# Building a nanobody for a glycine-rich edge beside an acidic helix

Some protein surfaces ask a binder for two things at once. Here the target is the nucleoid-associated protein Amet_4780, from bacteria, and the binder is a nanobody, a single antibody domain that grips mainly through three loops, CDR1 to CDR3.

Target sequence: MAKKGFPGMGGAPNMNNMMKQVQKMQKDMEKTQAALEEKEVEASAGGGAITVKVSGKKEVISIEIKPEVVDPEDVEMLQDLIMAAVNEAMRGAEEMVSKEMGKVTGGMNIPGLF

Starting nanobody sequence: QVQLQESGGGLVQAGGSLRLSCAASGSFSGSYEMGWYRQAPGKQREFVAISLGSKGYAAGSVKGRFTISRDNAKNTVYLQMNSLEPEDTAVYYCNVNYRSVNYWGQGTQVTVSA

In silico complex, binder last:
Amino acid sequence: MAKKGFPGMGGAPNMNNMMKQVQKMQKDMEKTQAALEEKEVEASAGGGAITVKVSGKKEVISIEIKPEVVDPEDVEMLQDLIMAAVNEAMRGAEEMVSKEMGKVTGGMNIPGLF
Amino acid sequence: QVQLQESGGGLVQAGGSLRLSCAASGSFSGSYEMGWYRQAPGKQREFVAISLGSKGYAAGSVKGRFTISRDNAKNTVYLQMNSLEPEDTAVYYCNVNYRSVNYWGQGTQVTVSA
């Protein structure tokens, strides 16, 4: 009965094939990450009165504010609405990146990669 | 899947009070907003009040007369309407904004007679 050595105990053919597969996955992840950084995620607050767009690299792209929630006598309301929309947009962006990167890794969680 | 059930509308004389309530059904993971909007015949729906976290805000036109409050254990929001005026006559709609999706109730009629 032929025995196989442990992975990494030499130049076994399955080790070379594994290294090529890891390199391909790493290349695919880099390409996917770059593409996701250009994508936008939108969120809203206040029944749609505030709309925020952020990128896949978590940069705020735009904030749209309807006049109905702009009250000079209540700046705190506007501040809280903006924060709610920004925070939801950031959560959505993180969810998008995690989901799409999961498709590339086959669901494998790789610490430090994202 | 958020469903809203409004109650508490009716006919009241000017100077009177009403308390609206809206119960939201569903499982919420994280924060969500609840608020009140109104629409008079021939007019656009307008903002009345919103509950953001532990804070409540009211539109300038009803500030001091209307107070929003929330019972998180029941996923229920209330609108206490005092010193009602004929101009407050409208259909009042409950709104929930959860993960940037706006859910609307069927509305409850409030009629303020002179």
């Amino acid at each position: 009965m032929a025995k196989k050595g442990f992975p990494g105990m030499g130049g076994a053919p399955n080790m070379n094939n594994m290294m090529k597969q890891v390199q391909k996955m790493q290349k695919d992840m880099e390409k996917t990450q770059a593409a996701l950084e250009e994508k936008e995620v939108e969120a809203s607050a206040g029944g749609g009165a505030i709309t925020v767009k952020v990128s896949g690299k978590k940069e705020v792209i735009s904030i749209e504010i309807k006049p109905e929630v702009v009250d000079p006598e209540d700046v705190e309301m506007l501040q809280d609405l903006i924060m709610a929309a920004v925070n939801e947009a950031m959560r959505g962006a993180e969810e998008m990146v995690s989901k799409e990167m999961g498709k590339v890794t086959g669901g494998m969680n790789i610490p430090g990669l994202f | 899947q958020v469903q809203l059930q409004e109650s508490g509308g009716g006919l009241v004389q000017a100077g009177g009070s009403l308390r609206l309530s809206c119960a939201a059904s569903g499982s919420f993971s994280g924060s969500y907003e609840m608020g009140w909007y109104r629409q008079a015949p021939g007019k656009q729906r307008e903002f009345v009040a919103i509950s953001l976290g532990s804070k409540g805000y009211a539109a300038g036109s009803v500030k001091g007369r209307f107070t929003i409050s929330r019972d998180n254990a029941k996923n229920t929001v209330y609108l206490q309407m005092n010193s009602l005026e004929p101009e407050d006559t409208a259909v009042y709609y409950c709104n929930v904004n959860y993960r940037s999706v706006n859910y609307w109730g069927q509305g409850t009629q409030v009629t303020v007679s002179a």

Residue numbers count along each chain as shown, so the nanobody's do not follow a standard antibody scheme.

On one side of the site, target residues A43, S44 and A45 lead into the loop G46–G48. This stretch has small side chains and exposed backbone, so there is little for a binder to grasp. On the other side, helices present acidic E76, D80, E88 and E95 around greasy M77 and L81, with basic R91 among them. A binder must fit closely against the first part and answer both charge and grease on the second.

All structures and effects here are computed by a prediction model, not measured, and real binding may differ. Each trial changes the parent sequence, the best design so far.

## Trial 1: Y57R

Can arginine replace the tyrosine at binder position 57, in CDR2? By the model, the mutant is much less likely to bind, so the parent sequence stays. Y57 lies against target D74, E76, M77 and D80 and hydrogen-bonds to D80. Arginine should like the acids, but the model finds no placement it trusts. Perhaps charge alone cannot stand in for an aromatic ring that also covers M77.

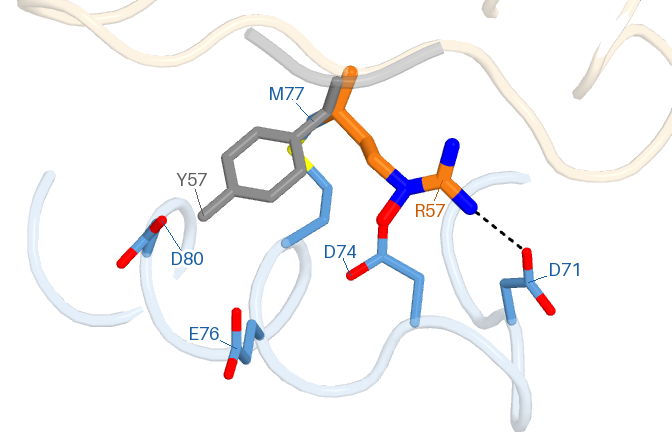
Y57R, with the old side chain in gray, the new one in orange and target residues including E76, M77 and D80 in blue. Each close-up shows one of several predicted models, with close polar atoms joined by dashes; a bond that most other predictions lack is treated as absent in the text.

## Trial 2: L52I

Does the shape of a greasy side chain matter at position 52, also in CDR2? Predicted binding is essentially unchanged, and leucine is kept. Both L52 and I52 pack against target D80 and L81. The two side chains are equally nonpolar and alike in size, which probably explains the tie.

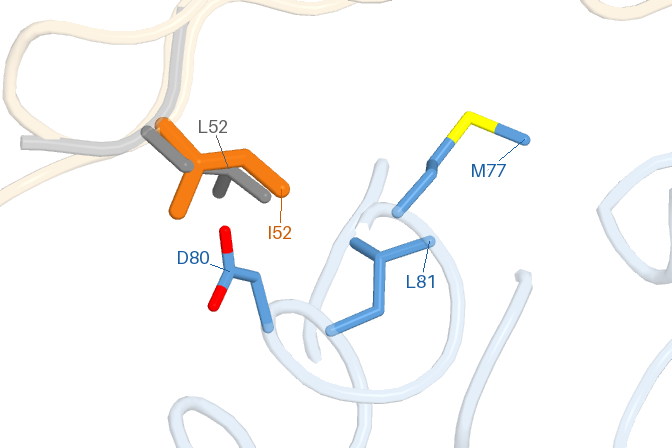
L52I beside target residues M77, D80 and L81.

## Trial 3: S31Y

What does a large aromatic residue do at position 31, in CDR1? The predicted effect is positive, and S31Y joins the parent sequence. Yet neither serine nor tyrosine holds a steady contact with the target. The gains lie elsewhere: the side chain of E33 adds a hydrogen bond to the backbone of target G47, and that of N97 gains one to the backbone of S44. Any benefit of Y31 therefore looks indirect, and the contacts do not show how it arises.

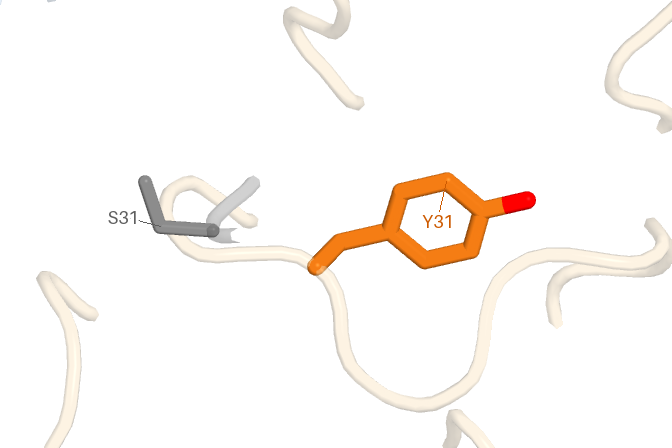
S31Y, with the old binder laid onto the new pose and no target residue close enough to be drawn.

## Trial 4: K55Y and S100Y

Can two tyrosines replace K55 in CDR2 and S100 in CDR3? Predicted affinity falls sharply, and the parent sequence stands. K55 forms salt bridges with target E76 and D80, while S100 touches A43 and hydrogen-bonds to E88. With both changed, the model settles on no reliable pose. Losing the lysine's positive charge beside two acids is a plausible cause, but the pair cannot show which mutation does the harm.

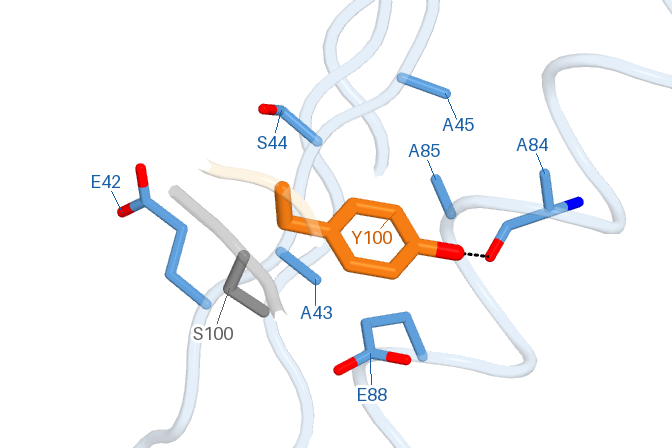
S100Y from the double mutant, near target residues A43, S44 and E88.

## Trial 5: Y57G

What if position 57 has no side chain at all? The mutant is expected to be a far weaker binder, and tyrosine stays. Of Y57's contacts, only a faint touch on target M77 remains. I50 gains packing on L81, but E33 loses its bond to G47, K55 its salt bridge with E76, and N97 its bond to S44. Glycine offers neither ring nor polar group, so the loss is likely to begin there.

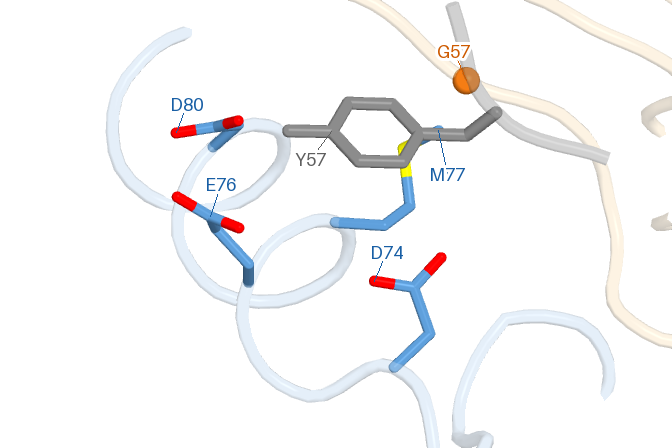
Y57G beside target residues D74, E76, M77 and D80.

## Trial 6: E33R

Can position 33, in CDR1, carry a positive charge instead of a negative one? By the model this mutant is much less likely to bind, and E33 remains. The glutamate packs on target A45 and its side chain hydrogen-bonds to the backbone of G46 and G47. With arginine, no dependable pose emerges. A longer side chain of opposite charge probably cannot take over that role.

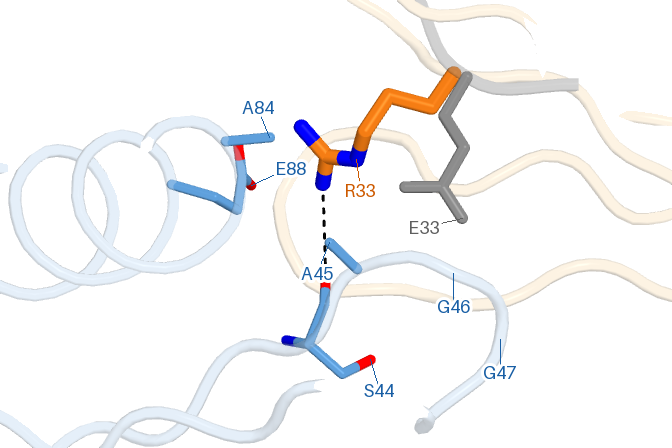
E33R near target residues A45, G46 and G47.

## Trial 7: I50W

Would a much larger side chain at position 50, in CDR2, fill more of the surface? Predicted binding is reduced, so isoleucine stays. I50 only grazes target G46 and L81, whereas W50 packs on both. In exchange, E33 loses its hydrogen bond to the backbone of G47. Tryptophan's bulk may gain its own contacts at a neighbor's expense.

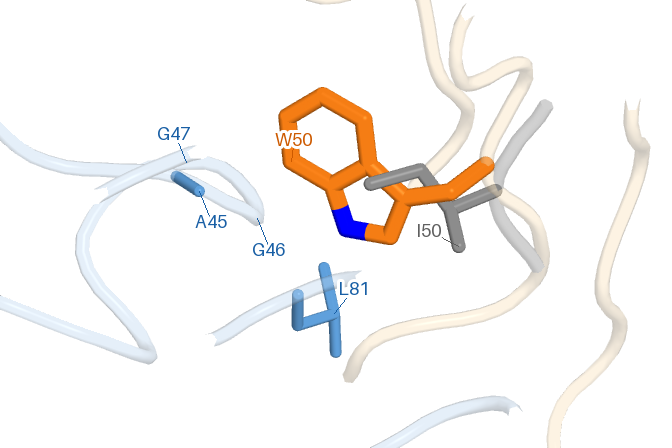
I50W beside target residues G46, G47 and L81.

## Trial 8: E33T and N95H

Is a small polar residue enough at position 33 when N95, in CDR3, becomes histidine? The predicted effect is strongly negative, and neither mutation is kept. E33 brings its contact with target A45 and its bonds to the G46 and G47 backbone; N95 has only a weak touch on G47. The mutant gives no trustworthy pose. Threonine is shorter than glutamate and uncharged, which may matter, but the two changes are not separated.

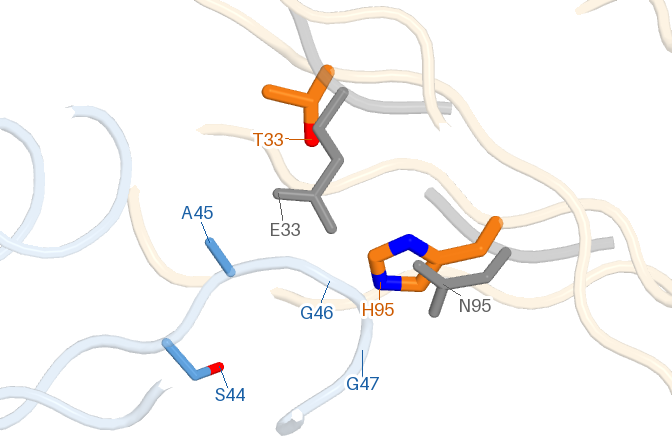
E33T and N95H around target residues A45, G46 and G47.

## Trial 9: S100Y

How does tyrosine at position 100 fare by itself? It is expected to be a weaker binder than the parent sequence, which keeps its serine. S100 packs on target A43 and hydrogen-bonds to E88. Y100 packs on E88 and G92 and hydrogen-bonds to E95 and the G92 backbone, while R99 leaves R91 and forms a salt bridge with E95. Against these gains, E33 loses its bond to G47. On balance the contacts do not explain the drop.

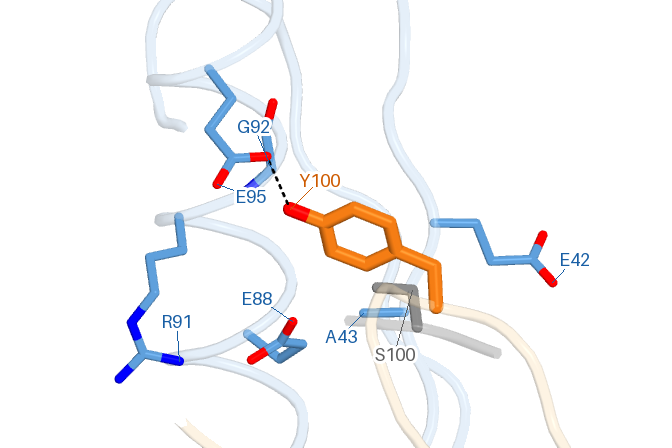
S100Y near target residues A43, E88, G92 and E95.

## Trial 10: N102L

Does position 102, in CDR3, prefer a greasy side chain to a polar one? The model rates the mutant more likely to bind, and N102L is carried forward. Both asparagine and leucine pack on target G47, and I50 now packs on G46 as well. A nonpolar side chain probably suits this glycine surface better than an amide with no hydrogen bond to the target.

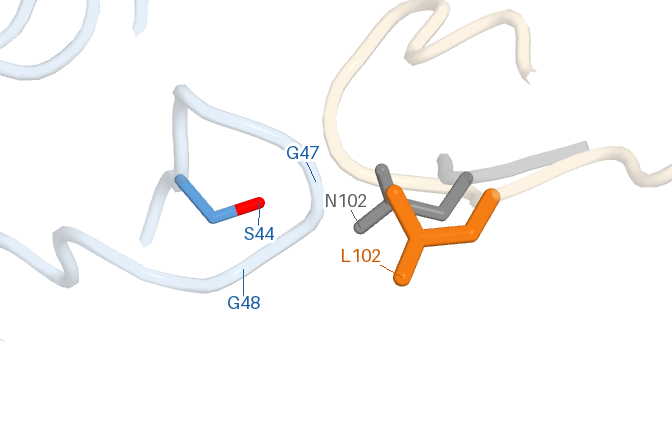
N102L beside target residues S44, G47 and G48.

## Trial 11: Y57H

Can a smaller aromatic ring serve at position 57? Predicted affinity neither rises nor falls appreciably, and tyrosine stays. H57 still packs on target E76, M77 and D80 and hydrogen-bonds to D80, but it gives up the bond to E76 and the contact with D74. K55 and K63 also lose salt bridges, with E76 and D71, while Y32 gains packing on A84. Keeping a ring and a polar group may be what preserves binding in the model.

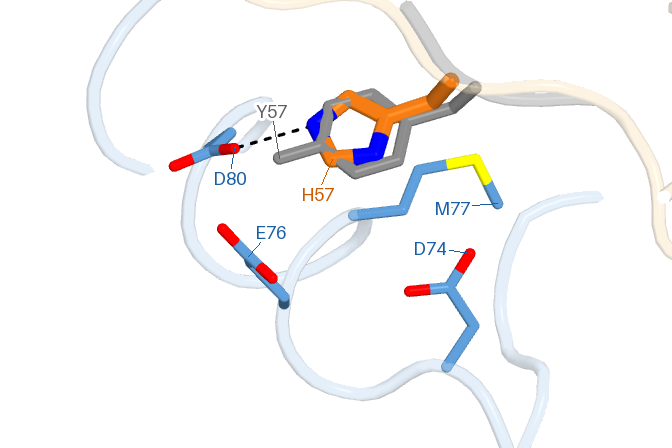
Y57H near target residues D74, E76, M77 and D80.

## Trial 12: A58E

Is there use for an acid at position 58, at the edge of CDR2? Predicted binding is unchanged, and alanine is kept. A58 has no steady target contact; E58 comes only marginally near D74, and K63 loses its salt bridge with D71. A negative charge has little to offer beside target acids, though the model shows no clear penalty.

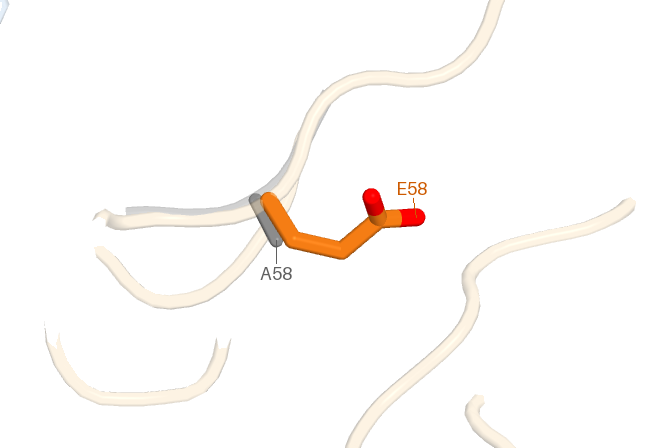
A58E, with no target residue close enough to be drawn.

## Trial 13: I50G

If tryptophan is too much at position 50, is glycine enough? The mutant is expected to be a much weaker binder, and I50 stays. Its packing on target G46 vanishes and the whole pose shifts. L52 moves from D80 and L81 to A84, K55 loses its salt bridge with E76 while packing on D80, and Y31 lands on R91. Removing the greasy side chain probably leaves the loop poorly anchored.

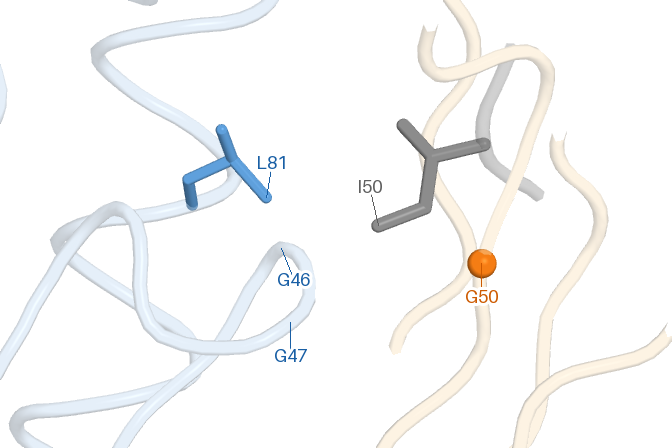
I50G beside target residues G46, G47 and L81.

## Trial 14: Y57I and S100H

Can a greasy, ringless residue work at position 57 when S100 becomes histidine? By the model, binding is far less likely, and both mutations are dropped. Y57 contacts D74, E76, M77 and D80 on the target, with hydrogen bonds to E76 and D80; S100 packs on A43 and bonds to the S44 backbone. No convincing pose replaces these. Isoleucine cannot make the side-chain hydrogen bonds of tyrosine, a likely handicap, but histidine's share is unknown.

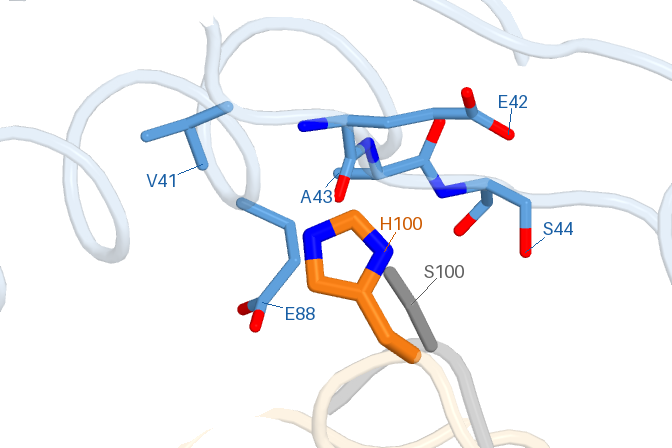
S100H from the double mutant, laid onto the earlier design's pose near target residues A43, S44 and E88.

## Trial 15: N97Y and S100R

What happens when CDR3 gains a tyrosine at 97 and an arginine at 100? Predicted binding is improved, and both mutations enter the parent sequence. N97 hydrogen-bonds to target S44; Y97 keeps a bond to its backbone and also packs on A43 and S44. R100 packs on A43, E88 and G92 and forms salt bridges with E88 and E95. R99 moves away from the like-charged R91, and framework residue F47 gains packing on V69 and a hydrogen bond from its own backbone to E68. Opposite charges make R100 an attractive explanation, but the credit belongs to the pair.

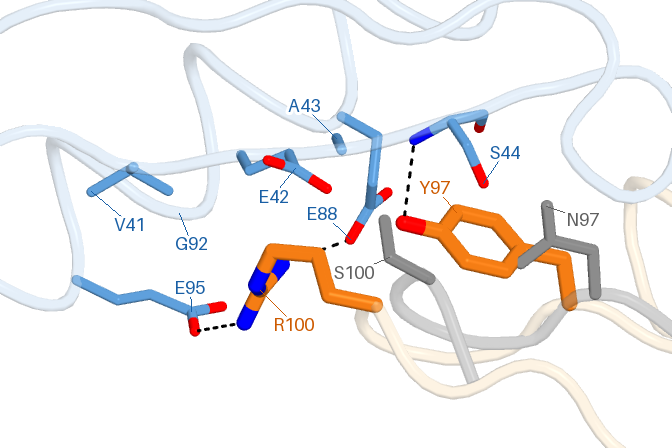
N97Y and S100R near target residues A43, S44, E88 and E95.

## Trial 16: Y97D

Is the new tyrosine at 97 replaceable by a small acid? The model sees no real difference, and Y97 stays. D97 gives up the packing on target A43 and S44 and the bond to the S44 backbone, but hydrogen-bonds to S44 itself. That polar contact may compensate for the lost packing.

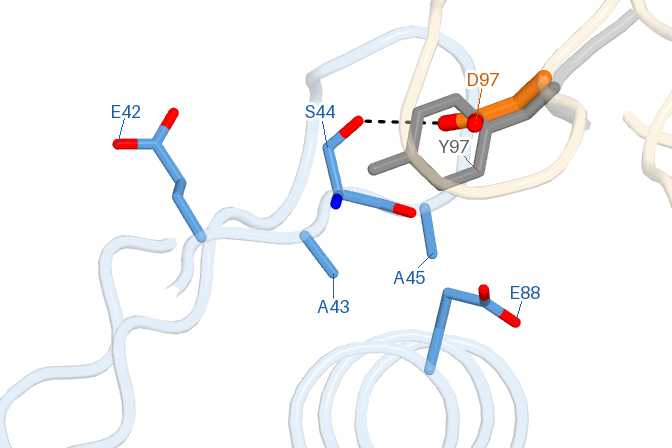
Y97D beside target residues A43, S44 and A45.

## Trial 17: I50W

Does tryptophan at position 50 fit better now that CDR3 has changed? Predicted affinity drops steeply, and isoleucine remains. I50 packs on target G46 and L81; W50 packs on G46 and G47 instead. Y57 loses its bond to E76, and R99 its salt bridge with E95. The large side chain again seems to disturb its surroundings.

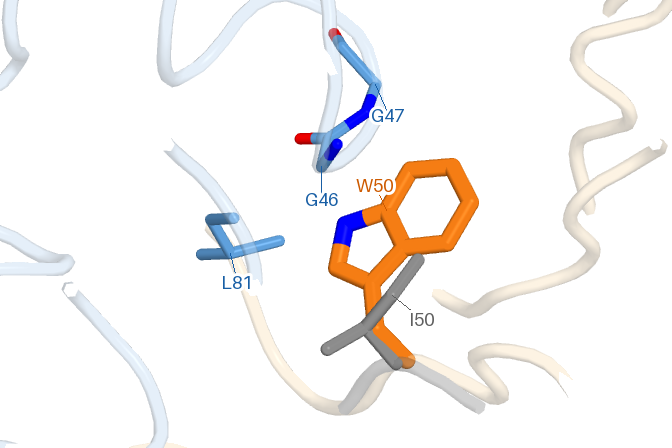
I50W near target residues G46, G47 and L81.

## The final design

The best design carries S31Y, N97Y, S100R and N102L, and by the model it is far more likely to bind than the starting nanobody.

Final nanobody sequence: QVQLQESGGGLVQAGGSLRLSCAASGSFSGYYEMGWYRQAPGKQREFVAISLGSKGYAAGSVKGRFTISRDNAKNTVYLQMNSLEPEDTAVYYCNVYYRRVLYWGQGTQVTVSA

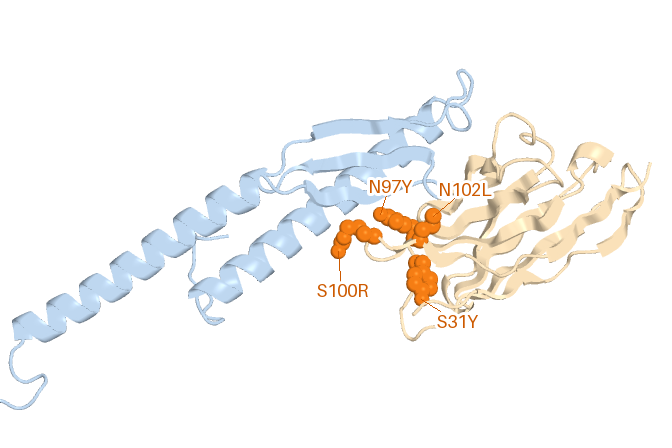
The whole final complex, with the target in pale blue, the binder in pale orange and the side chains that differ from the start as orange spheres.

## What this target wants from a binder

Against the glycine-rich edge, the predictions favor glutamate at 33, whose side chain reaches the backbone of G46 and G47. Arginine there fares far worse, as does threonine in a pair. Position 50 wants a mid-sized greasy residue: glycine and tryptophan both hurt. Leucine suits 102, next to G47.

Facing the acidic helix, position 57 calls for an aromatic ring with a polar group. Tyrosine and histidine score alike, while glycine and arginine fail, and isoleucine fails in a pair. Leucine or isoleucine serves at 52. K55 answers E76 and D80 with positive charge, though its value is never tested alone.

In CDR3, arginine at 100 reaches E88 and E95, but it arrives together with N97Y; tyrosine at 100 is unfavorable by itself. With R100 present, tyrosine and aspartate do equally well at 97. Tyrosine at 31 helps without touching the target steadily, so its role remains unclear.

The things to avoid are oversized side chains at 50, the loss of the ring at 57, and the assumption that more contacts must mean a stronger predicted binder.